# Mutating a nanobody against an Immunity protein 35 domain-containing protein

The target is an Immunity protein 35 domain-containing protein from Chitinophagaceae.

Target sequence: MITREDAIKIADEYLKSKSEKSKYEFVLLTDAIKEFEYGWIFFYQNKKYLETGDEMHLLGGNGPIVVNKFDGSIFKLGTARKPGYYIEEYIKLMGLKD

Starting nanobody, numbered sequentially along its chain: EVQLVESGGGLVQPGGSLRLSCAASGYIFNIYYMGWYRQAPGKGREFVAAILRSGYSYYADSVKGRFTISRDNSKNTVYLQMNSLRAEDTAVYYCAAREWDNPLGAYWGQGTQVTVSS

This is the structural model for those sequences.
Amino acid sequence: MITREDAIKIADEYLKSKSEKSKYEFVLLTDAIKEFEYGWIFFYQNKKYLETGDEMHLLGGNGPIVVNKFDGSIFKLGTARKPGYYIEEYIKLMGLKD
Amino acid sequence: EVQLVESGGGLVQPGGSLRLSCAASGYIFNIYYMGWYRQAPGKGREFVAAILRSGYSYYADSVKGRFTISRDNSKNTVYLQMNSLRAEDTAVYYCAAREWDNPLGAYWGQGTQVTVSS
């Protein structure tokens, strides 16, 4: 298994890549990291919103990401349903790969 | 599309060393991850090591301290230096690459056999 520190680095690199493709700088919400059976769930937000509190910078529809604890692979959660729905789908997929 | 070509497998004695190579070609701009998995007979494919686009590398616990992953950006090639090899390292080793925009999929190489035996 990989470490939580590895997973944070992986998630951070994903967000840097995402930021390069947009006008926003995305940062991890380090106080919101959740661990589950197959990895970690990472949430993120626009850096400017976090610095200013100005809701004009607030991201909406920014689905969280999963980093797998066994290989560090990323799975982006959808935004059309609650996060729990996509987490259960992910768990089913990982169980089948066992 | 991305193609991966592995090389460097072979037969080696316990305690010996091998260096695997994985050359990537095609549209590699979106690749965030290149890594190695292995599969022993009758077992599932397991993670070995990976290197991110930034150069950050990480390892499965079973290979930490013995294996080193590295990258040559000029050749788009990733290497796995395997030292202090043991019988339990015997497997087919697969190179994998993953894209940011295809979270469930990976590109796979054909595999290269590593056999650690007296």

All structures and changes in binding described here come from computation, not from measurement.

## Step 1: R53K

The mutation R53K, in the nanobody's CDR2, ranks about the same as the starting design, which remains the reference for comparison. Arginine and lysine both hydrogen-bond to target E13 through their backbone. That bond needs no particular side chain, and the positive charge is retained, which probably explains the tie.

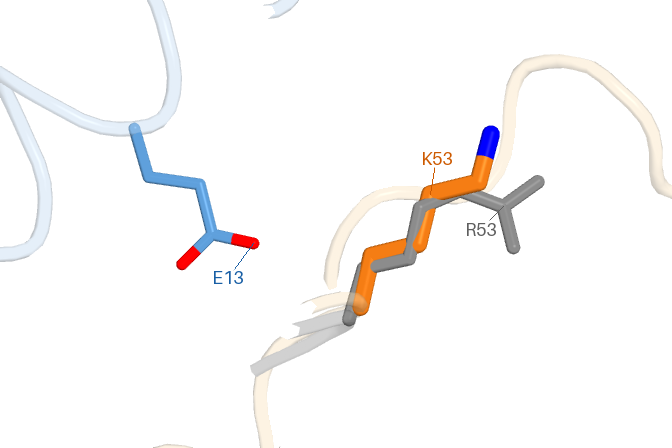
R53K beside target E13, with the old side chain in gray, the new one in orange and the target in blue. These views use one predicted model apiece and draw its polar contacts as dashes; some don't hold up in repeat predictions, and the text doesn't count them.

## Step 2: W100N

W100N, in CDR3, scores below the reference. The tryptophan rests against target E13, Y14, S17 and I74 and hydrogen-bonds to S17, whereas the small, polar asparagine only grazes Y14 and S17. A new salt bridge between binder R53 and target E20 apparently cannot make up for the loss of the broad ring. W100 stays.

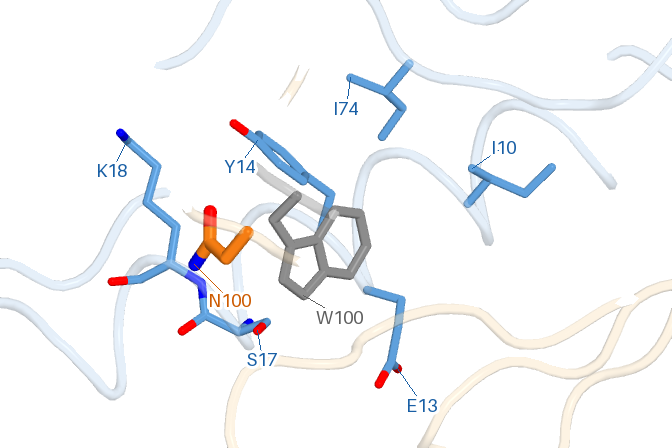
W100N among target I10, E13, Y14, S17, K18 and I74.

## Step 3: L52N

With L52N in CDR2, the design comes out far behind in the prediction. In the reference, the leucine lies against I10 and E13 on a target helix. The variant cannot be placed reliably, so its contacts are unknown, but a polar amide is plausibly a poor partner for the hydrocarbon side chain of I10. Leucine is kept.

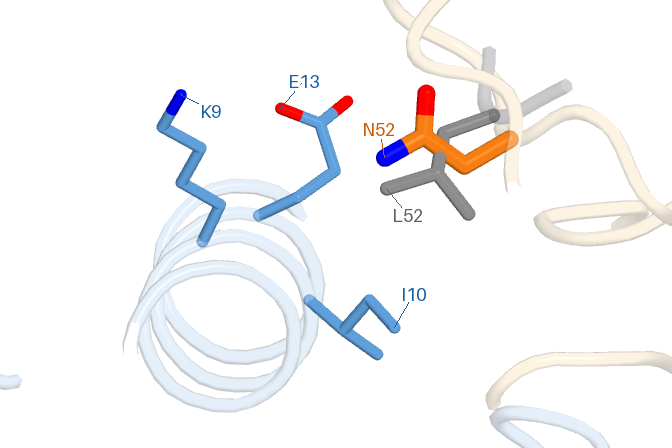
L52N beside target K9, I10 and E13.

## Step 4: Y56T, Y59N and R98M

Combining Y56T and Y59N in CDR2 with R98M in CDR3 ranks far worse, and all three are discarded. In the reference, binder Y56 hydrogen-bonds to target D6 and leans on D6 and K9, while binder Y59 only brushes target M1. Binder R98 touches target S73 and forms a salt bridge with D71, which neutral methionine cannot do. The variant yields no dependable model of the complex, and the loss cannot be assigned to any one mutation.

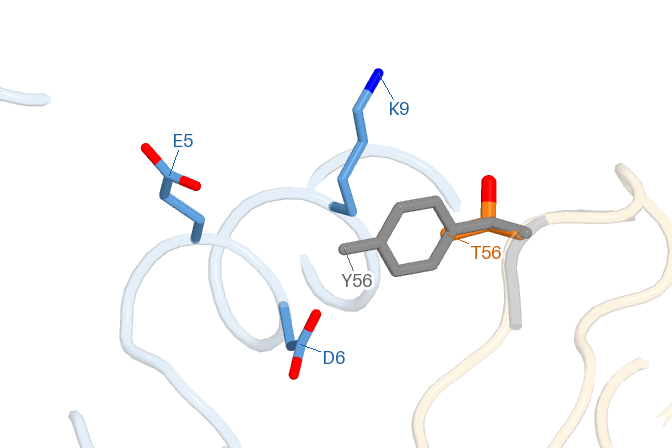
Y56T near target E5, D6 and K9, with the variant laid onto the reference pose.

## Step 5: Y56N

On its own, Y56N scores far below the reference and is dropped. Its position on the target is uncertain, but asparagine is probably too short to reproduce the tyrosine's hydrogen bond to target D6 while also covering D6 and K9. Losing this ring could therefore have been enough to cause the decline in step 4, although that does not clear the other two mutations.

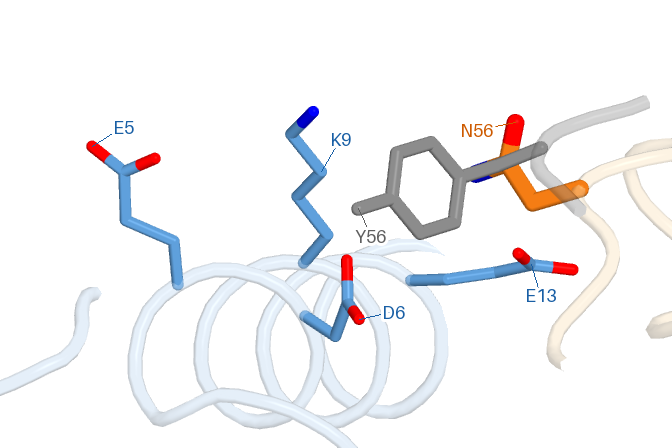
Y56N near target E5, D6, K9 and E13.

## Step 6: Y32N

Y32N, in CDR1, comes out ahead in the prediction and becomes the reference. The tyrosine sits against target I74, while the asparagine gives up that contact and only skims target S17. Meanwhile binder W100 gains contact with target I10. One reading is that removing a bulky neighbor lets the tryptophan settle more fully onto the hydrophobic surface.

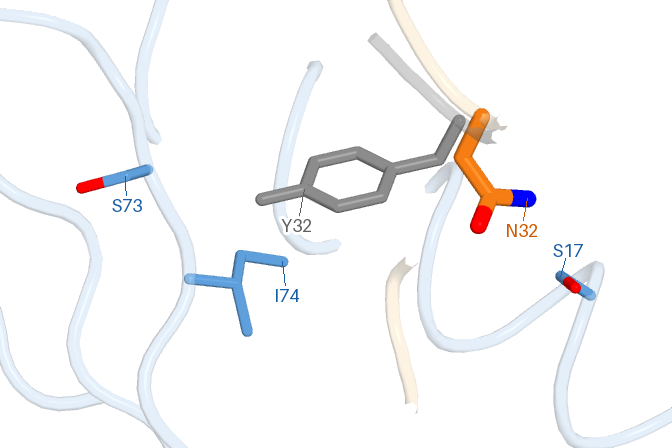
Y32N with target S17, S73 and I74.

## Step 7: Y33R

The neighboring mutation Y33R ranks level with the reference and is not carried forward. In this reference the tyrosine makes only marginal contact with target D71, whereas the arginine hydrogen-bonds to the backbone of target G72. The added bond brings no clear predicted benefit, perhaps because it is offset by the cost of drawing a charged group out of water.

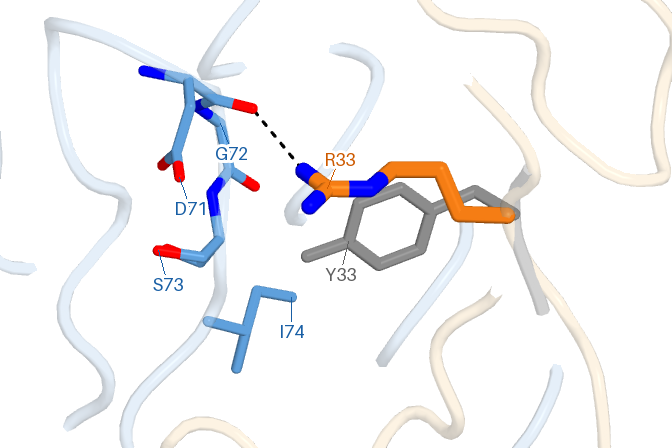
Y33R beside target D71, G72, S73 and I74.

## Step 8: L52G

L52G ranks far worse than the reference, so leucine again stays. Glycine has no side chain to lay against target I10 and E13, and no trustworthy arrangement of the complex emerges. Taken with L52N, this suggests that the position needs nonpolar bulk, which neither replacement supplies.

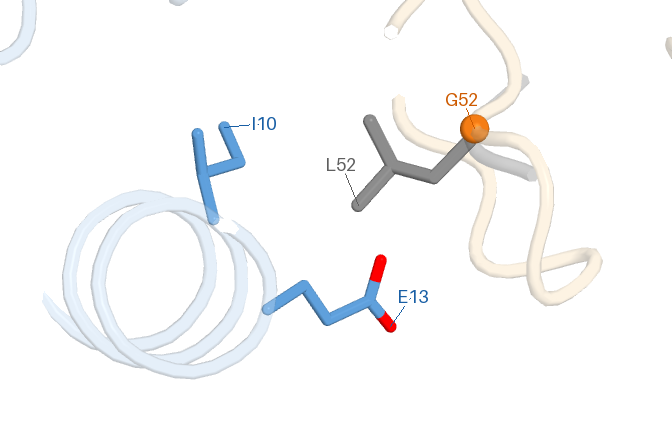
L52G opposite target I10 and E13.

## Step 9: S54V, Y58D and Y59I

Together, the CDR2 mutations S54V, Y58D and Y59I score far below the reference and are set aside. Binder S54 hydrogen-bonds to target E13 through both backbone and hydroxyl, and valine lacks the hydroxyl. Binder Y58 covers target I2, D6, I10 and G72 and bonds to the backbone of D71, so aspartate would bring a negative charge near acidic residues. Binder Y59 hardly meets target M1. The changes at 54 and 58 are plausible causes, but neither is isolated and the variant has no reliable pose.

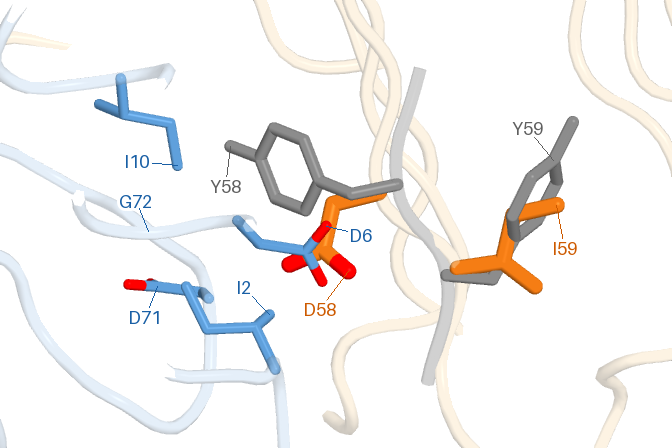
Y58D and Y59I with target I2, D6, I10, D71 and G72, the variant laid onto the reference pose.

## Step 10: Y58F

Y58F ranks better and joins Y32N in the reference. Phenylalanine keeps the ring's contacts with target I2, D6, I10 and G72 but loses the hydrogen bond to the D71 backbone. The ring thus appears to be the useful part. A hydroxyl in a partly nonpolar site can cost more in lost hydration than its bond repays.

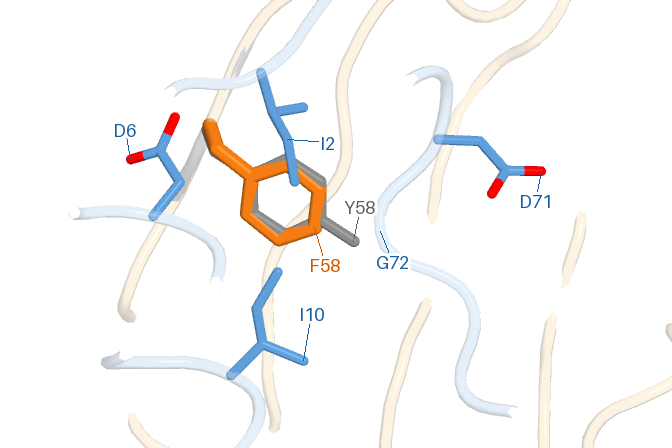
Y58F among target I2, D6, I10, D71 and G72.

## Step 11: R53K

Tried on the updated reference, R53K comes out neither ahead nor behind, and arginine is retained. Here both residues make only glancing contact with target E13. As in step 1, the interface seems indifferent to which of these basic side chains is present.

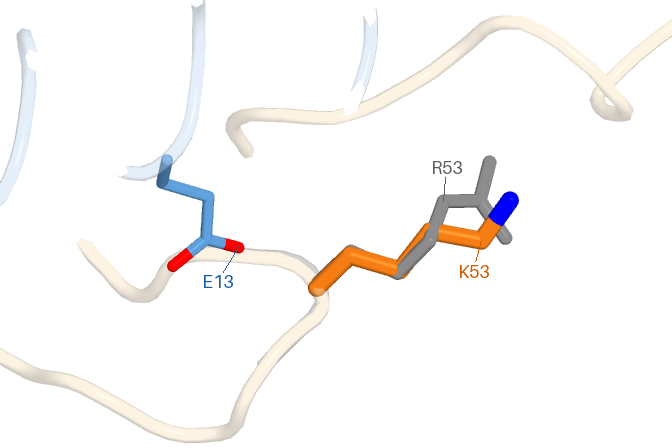
R53K next to target E13.

## Step 12: F29S, Y33R and D101E

F29S and Y33R in CDR1, together with D101E in CDR3, score above the reference, and all three are carried forward. Binder position 29 has no stable target contact before or after. Binder Y33, which in this reference hydrogen-bonds to the backbone of target D71, gives way to an arginine that bonds to the backbones of both D71 and G72.

At binder position 101, aspartate's salt bridge with target K21 is replaced by glutamate's bridge with K18, and the longer side chain also lies against target Y14 and hydrogen-bonds to it. Elsewhere, binder F58 loses contact with target G72, and binder R98 with target S73. Because Y33R alone is neutral in step 7, glutamate's reach is an attractive explanation, but F29S or a joint effect cannot be excluded.

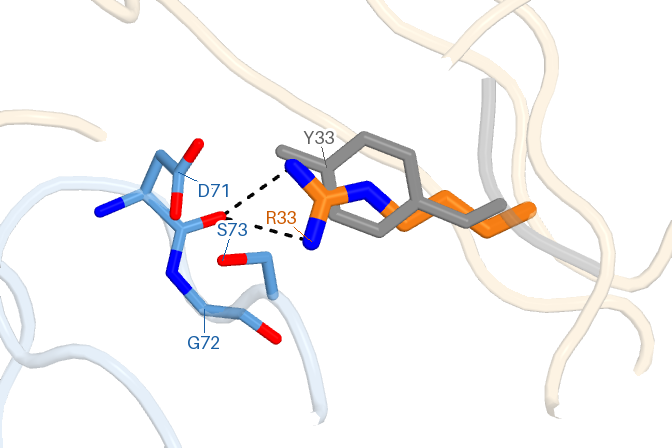
Y33R with target D71, G72 and S73.

## Step 13: F58Y

Restoring the tyrosine with F58Y ranks worse. It regains contact with target G72 and the hydrogen bond to the D71 backbone, and binder L104 picks up target K97. However, binder R33 loses its own bond to the D71 backbone, so the two side chains may compete there. Step 10 favors phenylalanine even without R33, which suggests the hydroxyl also carries a cost of its own. F58 stays.

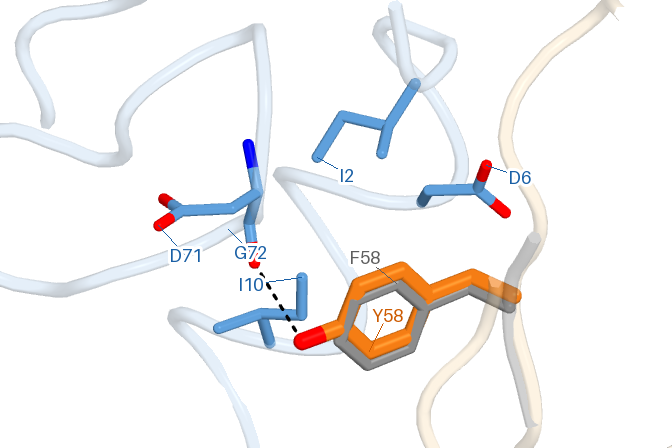
F58Y among target I2, D6, I10, D71 and G72.

## Step 14: S54H

With S54H, the design comes out behind in the prediction, and serine is kept. Histidine rests against target E13 but makes neither the backbone nor the side-chain hydrogen bond that serine offers it. A small hydroxyl residue probably lets the loop fit closely around the carboxylate in a way that a bulky ring does not.

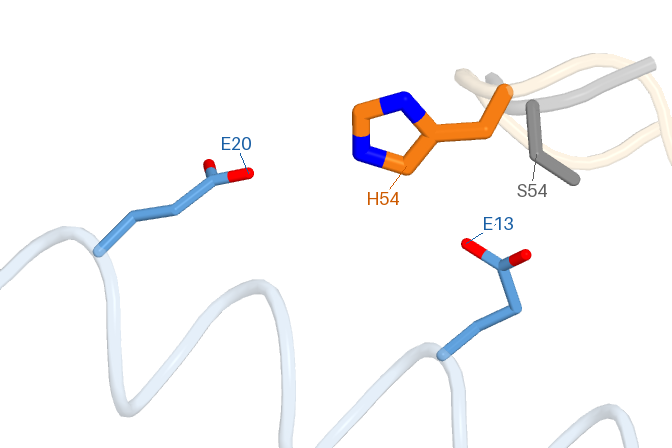
S54H near target E13 and E20.

## Step 15: R53K, S54N and F58M

The CDR2 combination R53K, S54N and F58M ranks far worse and leaves the reference unchanged. No credible pose is available to show the new contacts. Asparagine may disturb serine's bonds to target E13, and flexible methionine may cover target I2, D6 and I10 less well than a flat ring. R53K, neutral when tried alone, is the least likely cause, but the effects cannot be separated.

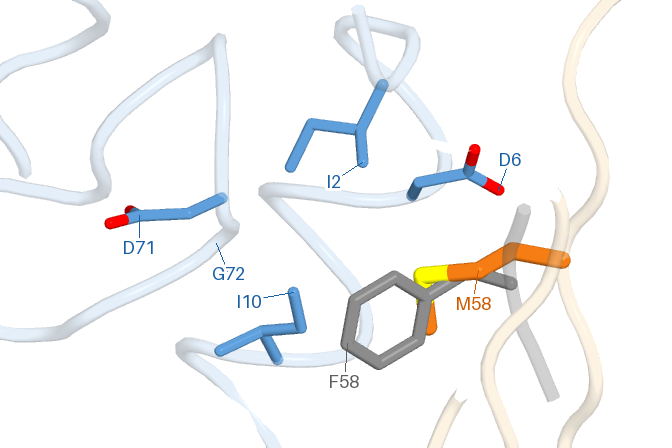
F58M with target I2, D6, I10, D71 and G72.

## Step 16: L52S

L52S scores far below the reference and is rejected. As with asparagine and glycine, the prediction does not settle on a convincing complex. All three results fit the inference that leucine's nonpolar contact with target I10 and E13 anchors CDR2 on the helix.

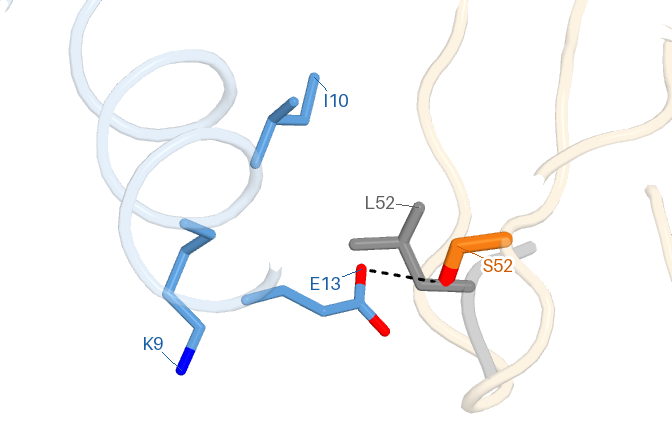
L52S beside target K9, I10 and E13.

## Step 17: Y56L

Y56L comes out behind the reference, so tyrosine remains. Leucine keeps contact with target K9 and reaches I10 and E13, but gives up D6 and the hydrogen bond to it. Binder K64 forms a salt bridge with target D6 instead, while binder L52 loses target I10 and binder S54 loses its backbone bond to target E13. The decline is smaller than with asparagine, suggesting that nonpolar bulk replaces part of what tyrosine provides.

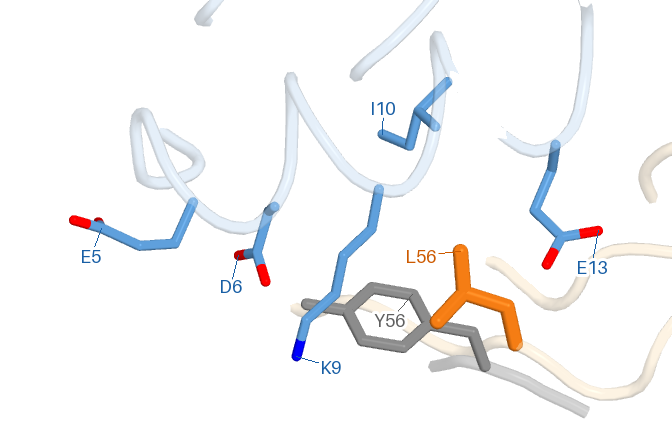
Y56L among target E5, D6, K9, I10 and E13.

## Step 18: L104P

L104P, in CDR3, scores on a par with the reference and is not adopted. Neither leucine nor proline holds a lasting contact with the target here, which is consistent with the lack of change.

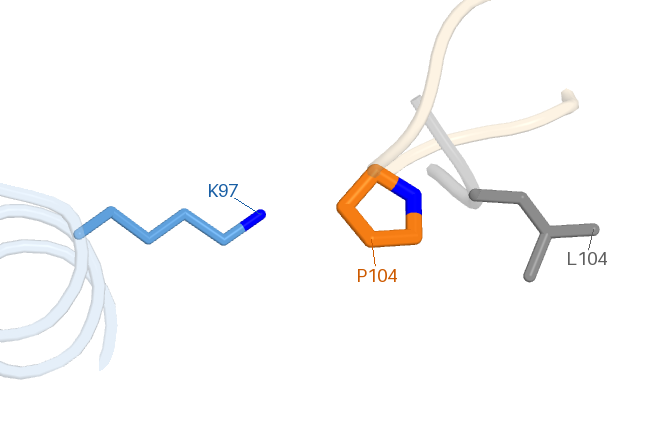
L104P near target K97, with the old binder laid onto the new pose.

## The final design and what the target favors

The best design is the reference established in step 12, carrying F29S, Y32N, Y33R, Y58F and D101E. It ranks far better than the start, and its interface is predicted with moderate confidence.

Final sequence: EVQLVESGGGLVQPGGSLRLSCAASGYISNINRMGWYRQAPGKGREFVAAILRSGYSFYADSVKGRFTISRDNSKNTVYLQMNSLRAEDTAVYYCAAREWENPLGAYWGQGTQVTVSS

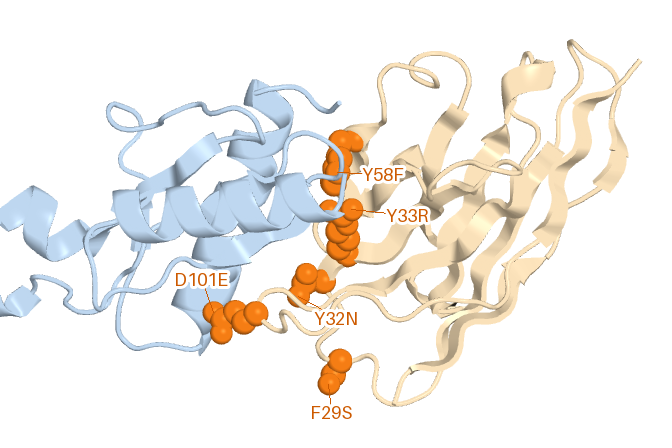
The whole final complex, with the target in pale blue, the binder in pale orange and side chains that differ from the start as orange spheres.

The predictions favor a CDR2 closely fitted to the target helix that runs through D6, K9, I10 and E13. On the binder, this means leucine at 52 for nonpolar contact, serine at 54 for hydrogen bonding, tyrosine at 56 for both, and phenylalanine at 58 for a ring without a hydroxyl. In CDR3, they favor the broad ring of W100 across target I10, E13, Y14, S17 and I74, with asparagine preferred to tyrosine at binder position 32 in CDR1.

Polar contacts complete the modelled interface. Target D71 engages binder R33, Y37 and R98, with binder F47 resting alongside, and target Y14 and K18 meet binder E101. No step shows an individual benefit from any of these binder residues.

The predictions tolerate lysine at binder position 53 and proline at 104. They disfavor small or polar residues at 52, histidine at 54, loss of the ring at 56 or 100, and the return of the hydroxyl at 58, even though it offers a hydrogen bond.